Antibody changes at the surface of a cyanobacterial adenylyltransferase

An antibody at this site has to accommodate acidic and basic side chains, exposed backbone groups and nonpolar patches, all close together. Covering a polar group costs it contact with water, so both shape and chemistry need to match. The target is a probable nicotinate-nucleotide adenylyltransferase from Cyanobacteriota, and the binder is an antibody Fv.

Target sequence: MRVALFGTSADPPTSGHLAILCWLSQRFDWVAVWAADNPFKPQQTPLEHRSEMLRLLVEEMPQQNVGFHPELSSYRTLETVEKAKQRWGEGVDLTLVIGSDLISQLPRWYQVKDLLQQVQLLVVPRPGYAIENDNIEGLRQLGGTIAIADLTGLDVSSTAYRKNGDTQVLTPLIQAYIHQQHLYKCQDAPKEKLSIR

Starting Fv: VH: QVQLVQSGAEVKKPGASVKVSCKASGYNFTVYRMNWVRQAPRQGLEWMGMILPLSGTTRYAQKFKDRVTMTRDTSTSTVYMELSSLRSEDTAVYYCARFNKDSPESLGKQYWGQGTLVTVSS VL: DIVMTQTPLSLSVTPGQPASISCRSSESVQHSEALTFLYWYLHKPGQPPQLLIYLASNRASGVPDRFSGSGSGTDFTLKISRVEAEDVGVYYCMQNLGIFPTFGGGTKVEIK

Structure prediction before any mutation:
Amino acid sequence: MRVALFGTSADPPTSGHLAILCWLSQRFDWVAVWAADNPFKPQQTPLEHRSEMLRLLVEEMPQQNVGFHPELSSYRTLETVEKAKQRWGEGVDLTLVIGSDLISQLPRWYQVKDLLQQVQLLVVPRPGYAIENDNIEGLRQLGGTIAIADLTGLDVSSTAYRKNGDTQVLTPLIQAYIHQQHLYKCQDAPKEKLSIR
Amino acid sequence: QVQLVQSGAEVKKPGASVKVSCKASGYNFTVYRMNWVRQAPRQGLEWMGMILPLSGTTRYAQKFKDRVTMTRDTSTSTVYMELSSLRSEDTAVYYCARFNKDSPESLGKQYWGQGTLVTVSS
Amino acid sequence: DIVMTQTPLSLSVTPGQPASISCRSSESVQHSEALTFLYWYLHKPGQPPQLLIYLASNRASGVPDRFSGSGSGTDFTLKISRVEAEDVGVYYCMQNLGIFPTFGGGTKVEIK
Repeated sequence: MRVALFGTSADPPTSGHLAILCWLSQRFDWVAVWAADNPFKPQQTPLEHRSEMLRLLVEEMPQQNVGFHPELSSYRTLETVEKAKQRWGEGVDLTLVIGSDLISQLPRWYQVKDLLQQVQLLVVPRPGYAIENDNIEGLRQLGGTIAIADLTGLDVSSTAYRKNGDTQVLTPLIQAYIHQQHLYKCQDAPKEKLSIR
Repeated sequence: QVQLVQSGAEVKKPGASVKVSCKASGYNFTVYRMNWVRQAPRQGLEWMGMILPLSGTTRYAQKFKDRVTMTRDTSTSTVYMELSSLRSEDTAVYYCARFNKDSPESLGKQYWGQGTLVTVSS
Repeated sequence: DIVMTQTPLSLSVTPGQPASISCRSSESVQHSEALTFLYWYLHKPGQPPQLLIYLASNRASGVPDRFSGSGSGTDFTLKISRVEAEDVGVYYCMQNLGIFPTFGGGTKVEIK
């Protein structure tokens, strides 16, 4: 069984995350996704809300092979891999999905050489984060097997929503949750006009 | 413990509408989709559609798209399925159901309401 | 929509004898070598549909081991190794790979 492991900050989840999950669902037997903390990002919406929003996004998807897996979350990705093997067996074929924004940080991860012996890497291009050949070769020298997702980069991001209030990057379900829970209130409602009732 | 409790049996005339309720308990109602499936004597089991209660987002099977409306009341944890322009072939038992897709092994876990008989007769 | 075709339409079985039900889909319902989104149900009057088999070959919790599912791609089989009186009802296959889940037409199983 080939499993894609996709931990994402999802602050909030966007149509870009939806596009990535749809792309993964077509290429893997199972897609496991969870909300994760980025240790290099000190101010995030609480994990409880990001997790709930991401679960909603997954629940909205018609694909039956995309699941929400909060039990896989860990500050150490090698622990996530151990949990996945405990759940699906030692012979499971794991692919770790990372955004291009994490490539430069990856060599500093806990026991990265051991991690790279146990997973394939799939890099998803992100706007504003160029994939540098030197960084990819550095990961290969650490023992990594790396592929780059043939996914047209989407100029939709959680940052665009947080900074500019651009609700067009959000699904209707995520917008409803944000409104119900009063999240991201510093983006002024007068800057965004709802086009529907 | 997850429970789905449906409204009672109904008798309708052709051309009327019926609205069946399904009250959920034992889980976070607003964030899981609810499916509707009917069993008709001659057509068997048919998936009718689903609703995600938080947003009200729906998806309907093509056969029912023009006649079915699914709604919810989040304050009572209840979903509704309304079928309009009833015909005799709409005589069926209507079920609400929550399917689980959290993991490959959980695809075998499903929660079903007790069913609601709708009889369409002249 | 993916059309599911079951054969036979009915079975009359002597108790203790095996039964076999076929299901064919108009398109592949196999996502991969590991995952096939095909399900088998038993429906008895007055009860909700009971899930018997998920992902083509896995028995749902509490389902006796006399029930087994097999097949791949477009062709699937439910087998009952020894039919018992409580196995009477209408059996349905269902696919859940497509955007719209669809059921087969059903196979009625009766005791001779």

Every structure here is computed rather than measured, as is every judgement that a change strengthens, weakens or maintains binding. Binder residues carry H: or L: for the heavy or light chain, numbered sequentially along each, and target residues have no prefix. Each mutant is built on and compared with the reference, the best design so far.

The first mutant is H:K109N/L:L35I. H:Lys109 in CDR-H3 has no consistent partner on the target, while L:Leu35 in CDR-L1 rests against Asp29. The pair ranks far worse than the starting design and is dropped. The mutant cannot be placed reliably on the target, so there are no contacts to explain the loss, and neither change can be singled out.

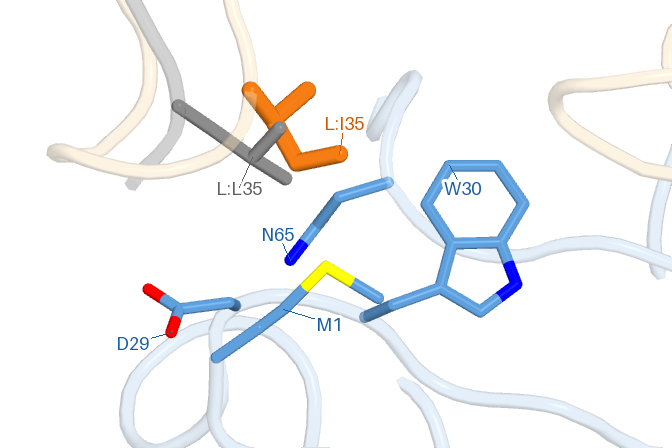
L:L35I is shown with the old side chain in gray, the new one in orange, and target residues Met1, Asp29, Trp30 and Asn65 in blue. In every panel, a dashed line is a polar contact in that particular model; the text goes by what most predictions agree on, which may be fewer bonds.

L:L35F changes the same leucine, the one lying against Asp29, by itself. This mutant outperforms the start in silico and becomes the reference. L:Phe35 keeps Asp29 and also reaches Met1 and Trp30. Along the loop, L:His31 trades packing with Asp29 for Gln26, and L:Ala34 leaves Met1. The broad aromatic ring probably covers this patch more fully than leucine can.

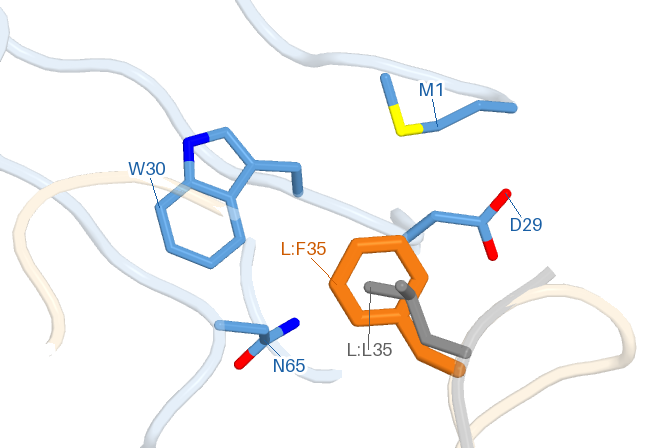
L:L35F is shown with target residues Met1, Asp29, Trp30 and Asn65.

H:L54I moves the branch point of a CDR-H2 side chain that sits against Leu56, Leu173, Ala176 and Tyr177, a nonpolar patch on the target's helices. The ranking is about the same, and the reference stands. H:Ile54 touches only Leu56 and Leu173, while H:Ser55 loses Leu173 and H:Lys101 loses Val58. The thinner contacts do not explain the even result, though similar size and hydrophobicity may.

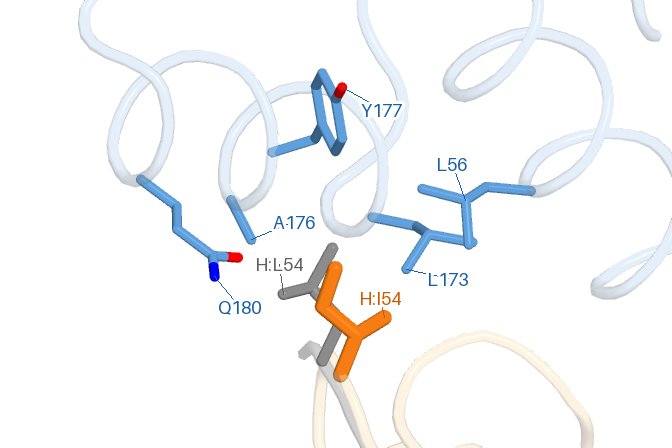
H:L54I is shown with target residues Leu56, Leu173, Ala176, Tyr177 and Gln180.

H:L52F/L:N96H alters both chains. H:Leu52 in CDR-H2 lies against Glu59, Glu60 and Leu173, and L:Asn96 in CDR-L3 both packs and hydrogen-bonds with Gln64. The modelled interface improves, and both changes pass into the reference. H:Phe52 meets the same residues as the leucine, while L:His96 stays against Gln64 without the hydrogen bond. The backbone of L:Gly98 now bonds to Gln64 instead. H:Lys101 shifts its packing from Val58 to Glu59, and H:Leu54 loses Leu173. Either ring may fill its space better, but their contributions cannot be separated.

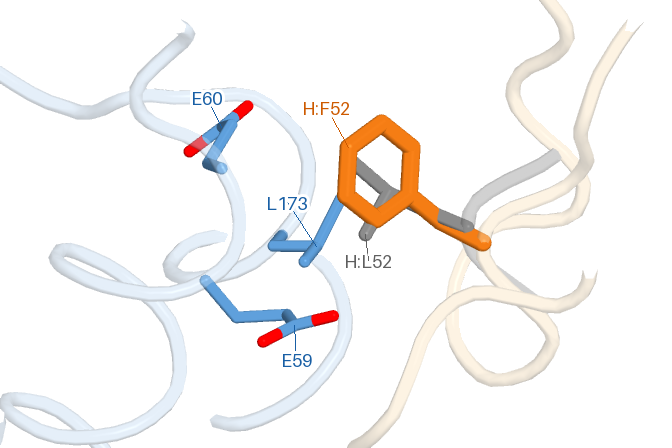
H:L52F is shown with target residues Glu59, Glu60 and Leu173.

L:H96G removes the imidazole that leans on Gln64. The mutant ranks worse, so histidine stays. L:Gly96 hydrogen-bonds to Gln64 through its backbone, and H:Arg59 gains a bond to the Glu60 backbone. However, H:Lys101 no longer packs with Gln64, nor L:His31 with Asn65, and the bond from H:Asn28 to Glu52 disappears. Side-chain bulk here seems to support the fit around the Gln64 loop, and glycine may also loosen CDR-L3.

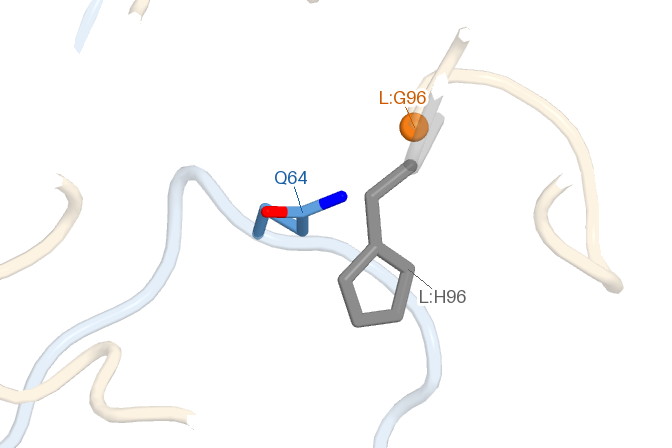
L:H96G is shown with target residue Gln64.

In H:Y32L/H:S103F, one aromatic ring is removed and another added. H:Tyr32 in CDR-H1 lies against Arg55 and hydrogen-bonds to it, and H:Ser103 in CDR-H3 hydrogen-bonds to Arg87. The modelled interface deteriorates sharply, and neither change is kept. H:Leu32 touches Glu59 instead of Arg55, while H:Phe103 contacts Trp30, His69 and Arg87 without the serine's bond. H:Pro104 loses Trp88, and H:Asn28 loses its bond to Glu52. Taking hydrogen bonds away from the arginines is a plausible cost, although either change could dominate.

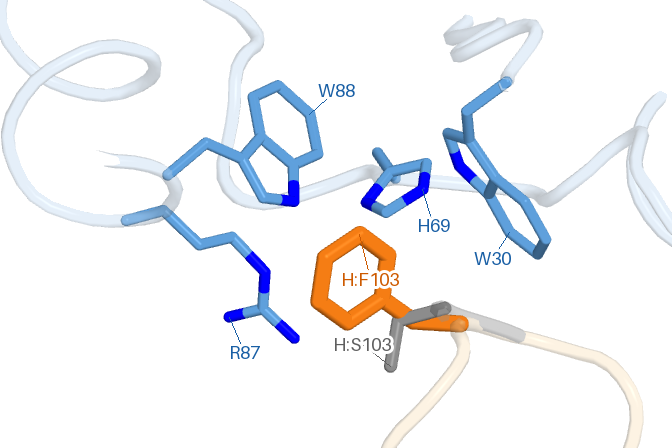
H:S103F is shown with target residues Trp30, His69, Arg87 and Trp88.

H:E105W replaces the CDR-H3 glutamate that forms a salt bridge with Arg87. It underperforms in silico by a wide margin and is set aside. The indole lies against His69, Arg87 and Trp88, but the charge pair is gone. So are the bonds from the H:Asp102 backbone to His69 and from H:Asn28 to Glu52. Added surface contact apparently cannot repay the lost salt bridge, and the large ring may displace its neighbours.

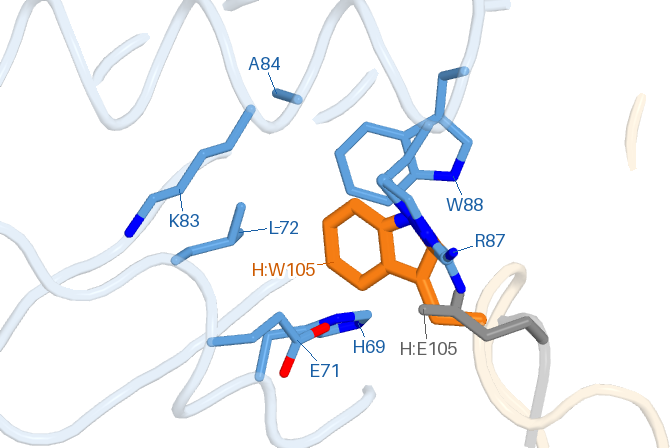
H:E105W is shown with the old binder laid onto the new pose, among target residues including His69, Arg87 and Trp88.

H:Y32G takes away the tyrosine's ring and hydroxyl at Arg55, this time with no accompanying change. The result ranks worse, and the reference keeps tyrosine. H:Gly32 only grazes Glu59. Along CDR-H1, H:Asn28 loses its bond to Glu52, H:Val31 leaves Leu56, and the H:Arg33 backbone no longer bonds to Glu59. H:Asp102 also ends up near the like-charged Glu59. The tyrosine likely both holds Arg55 and helps position its own loop.

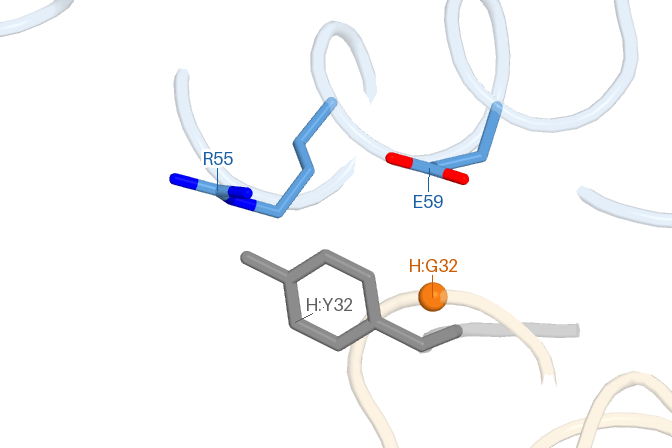
H:Y32G is shown with target residues Arg55 and Glu59.

H:L54I now comes up on the reference containing H:Phe52 and L:His96, where H:Leu54 touches Leu56, Ala176 and Tyr177. The mutant ranks better and becomes the new reference. H:Ile54 retains those partners and recovers Leu173. The same change was neutral earlier, so its value appears to depend on the surrounding sequence. Nearby H:Phe52 may alter how isoleucine sits on the patch, although its influence is not isolated from that of L:His96.

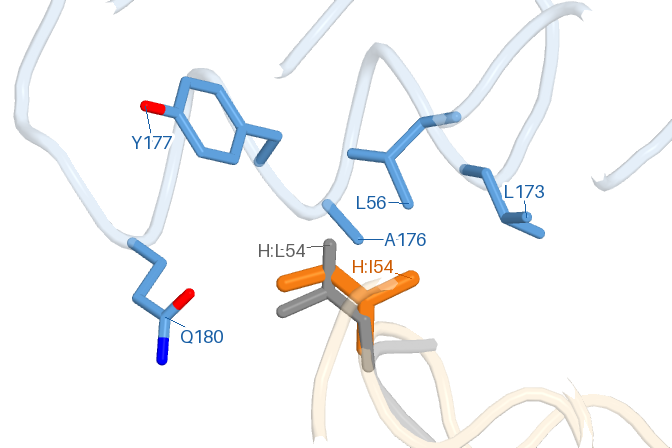
H:L54I is shown in this background with target residues Leu56, Leu173, Ala176, Tyr177 and Gln180.

H:D102T changes a CDR-H3 aspartate whose side chain forms a salt bridge with Arg55 and whose backbone bonds to His69. In silico the mutant underperforms, and aspartate is retained. H:Thr102 preserves the backbone bond but cannot pair charges with Arg55, and H:Lys101 loses its packing with Gln64. The missing negative charge is the simplest explanation.

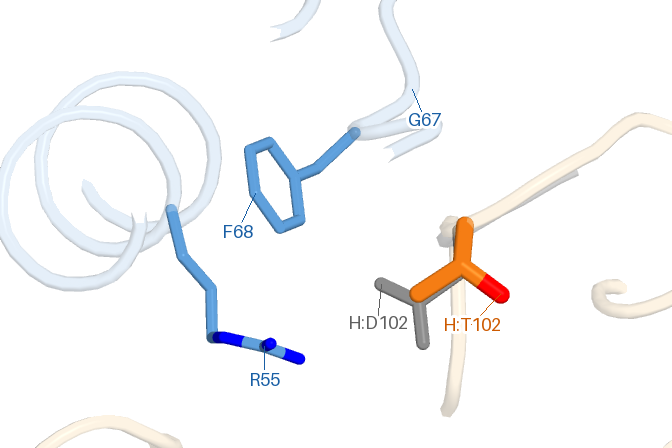
H:D102T is shown with target residues Arg55, Gly67 and Phe68.

H:F52Y/L:G98Q adds a polar group to each chain. H:Phe52 covers Glu59, Glu60 and Leu173, while L:Gly98 in CDR-L3 now only brushes Pro62 and Gln64. The modelled interface holds about level, leaving the reference unchanged. H:Tyr52 has the same partners as phenylalanine, and L:Gln98 makes only marginal contact with Gln64. The shared ring probably does the same job, with neither added group finding a hydrogen bond to the target.

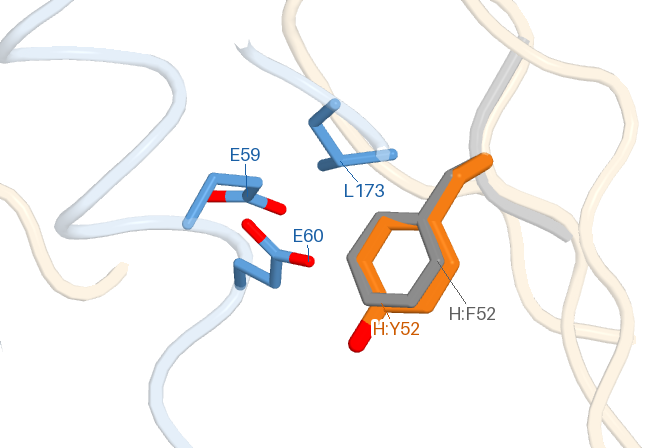
H:F52Y is shown with target residues Glu59, Glu60 and Leu173.

L:F35K puts a positive charge where the ring meets Met1, Asp29 and Trp30. It ranks far worse and is discarded. L:Lys35 still touches Asp29 and Trp30, but it loses Met1 and forms no salt bridge with Asp29. Heavy-chain contacts shift too: H:Tyr32 loses its bond to Arg55, H:Arg33 its bond to the Met61 backbone, and H:Ile54 its contact with Leu56, although H:Val31 gains a backbone bond to Arg55 and reaches Tyr177. Despite the aspartate, this patch seems to suit a flat nonpolar face better than a flexible cation.

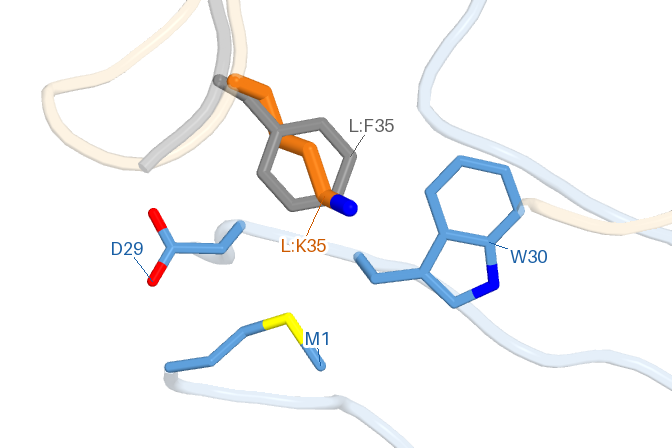
L:F35K is shown with target residues Met1, Asp29 and Trp30.

H:S103G/L:I99P replaces the serine that bonds to Arg87 and the CDR-L3 isoleucine that rests on Pro62. The pair performs about like the reference in silico and is not adopted. H:Gly103 only skims Trp30, His69 and Arg87, and L:Pro99 scarcely meets Pro62. The H:Asp102 backbone gains a hydrogen bond to Arg87, which may make up for the serine's.

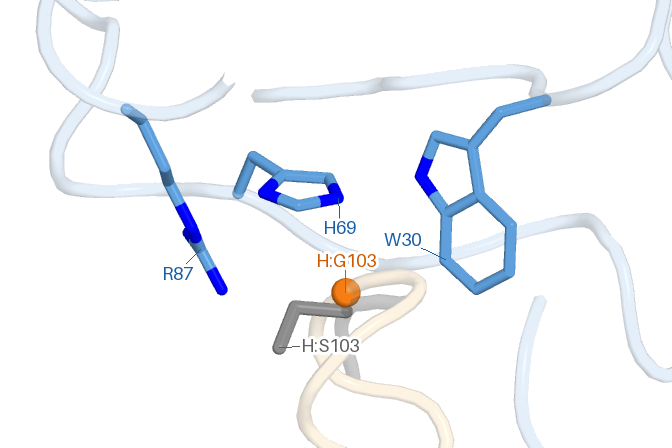
H:S103G is shown with target residues Trp30, His69 and Arg87.

H:L107T puts a smaller, polar residue in place of a CDR-H3 leucine that has only glancing contact with Trp30 and Gln64. The modelled interface deteriorates greatly, so leucine remains. H:Thr107 has no lasting contact with the target. H:Tyr32 loses its bond to Arg55 and H:Pro104 leaves Trp88, while new backbone bonds link H:Val31 to Arg55 and H:Asp102 to Phe68. The leucine's own target contacts do not explain so large a loss. It may brace CDR-H3 from within the antibody.

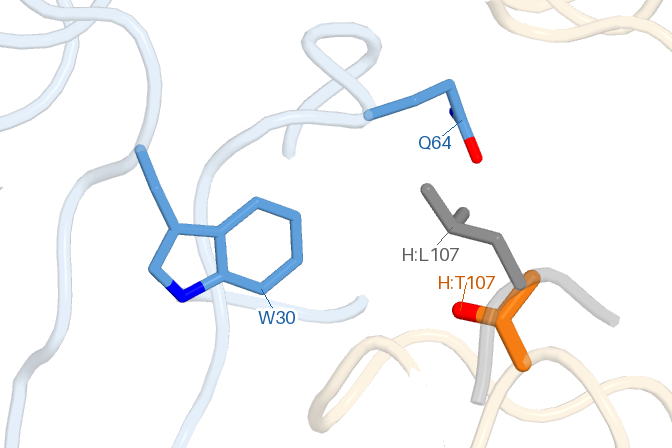
H:L107T is shown with target residues Trp30 and Gln64.

The best design overall is H:L52F/H:L54I/L:L35F/L:N96H. It ranks far better than the start, and its interface is predicted with confidence.

Final Fv: VH: QVQLVQSGAEVKKPGASVKVSCKASGYNFTVYRMNWVRQAPRQGLEWMGMIFPISGTTRYAQKFKDRVTMTRDTSTSTVYMELSSLRSEDTAVYYCARFNKDSPESLGKQYWGQGTLVTVSS VL: DIVMTQTPLSLSVTPGQPASISCRSSESVQHSEAFTFLYWYLHKPGQPPQLLIYLASNRASGVPDRFSGSGSGTDFTLKISRVEAEDVGVYYCMQHLGIFPTFGGGTKVEIK

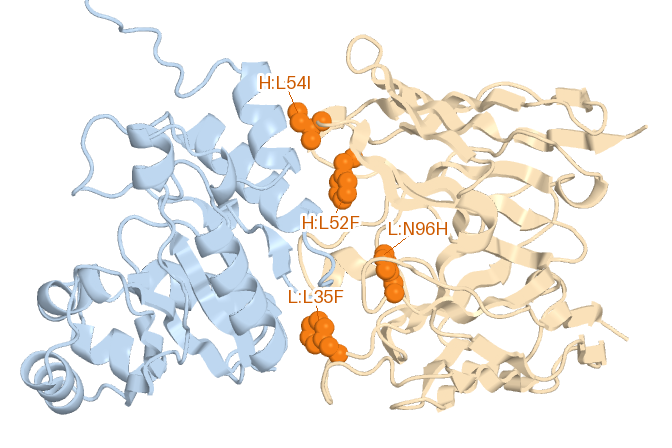
The whole final complex is shown with the target in pale blue, the binder in pale orange, and side chains that differ from the start as orange spheres.

For this target, the predictions favor closer packing around a preserved polar network. The packing comes from phenylalanine at L:35 over Met1, Asp29 and Trp30, an aromatic ring at H:52 against Glu59, Glu60 and Leu173, and histidine at L:96 beside Gln64. With H:Phe52 and L:His96 present, isoleucine is preferred to leucine at H:54 on the helical patch.

The favored polar partners are H:Tyr32 and H:Asp102 for Arg55, and H:Glu105 for Arg87. H:Arg33 pairs with Glu59, H:Lys101 and L:His31 bond to target backbone, and H:Pro104 sits against Trp30 and Trp88, though none of these was varied. H:Ser103 and L:Ile99 appear more tolerant, at least of glycine and proline together.

The predictions disfavor trading the CDR-H3 acids for neutral or bulky residues, placing lysine at L:35, and cutting H:32 or L:96 back to glycine. They also favor keeping leucine at H:107, even though it hardly meets the target.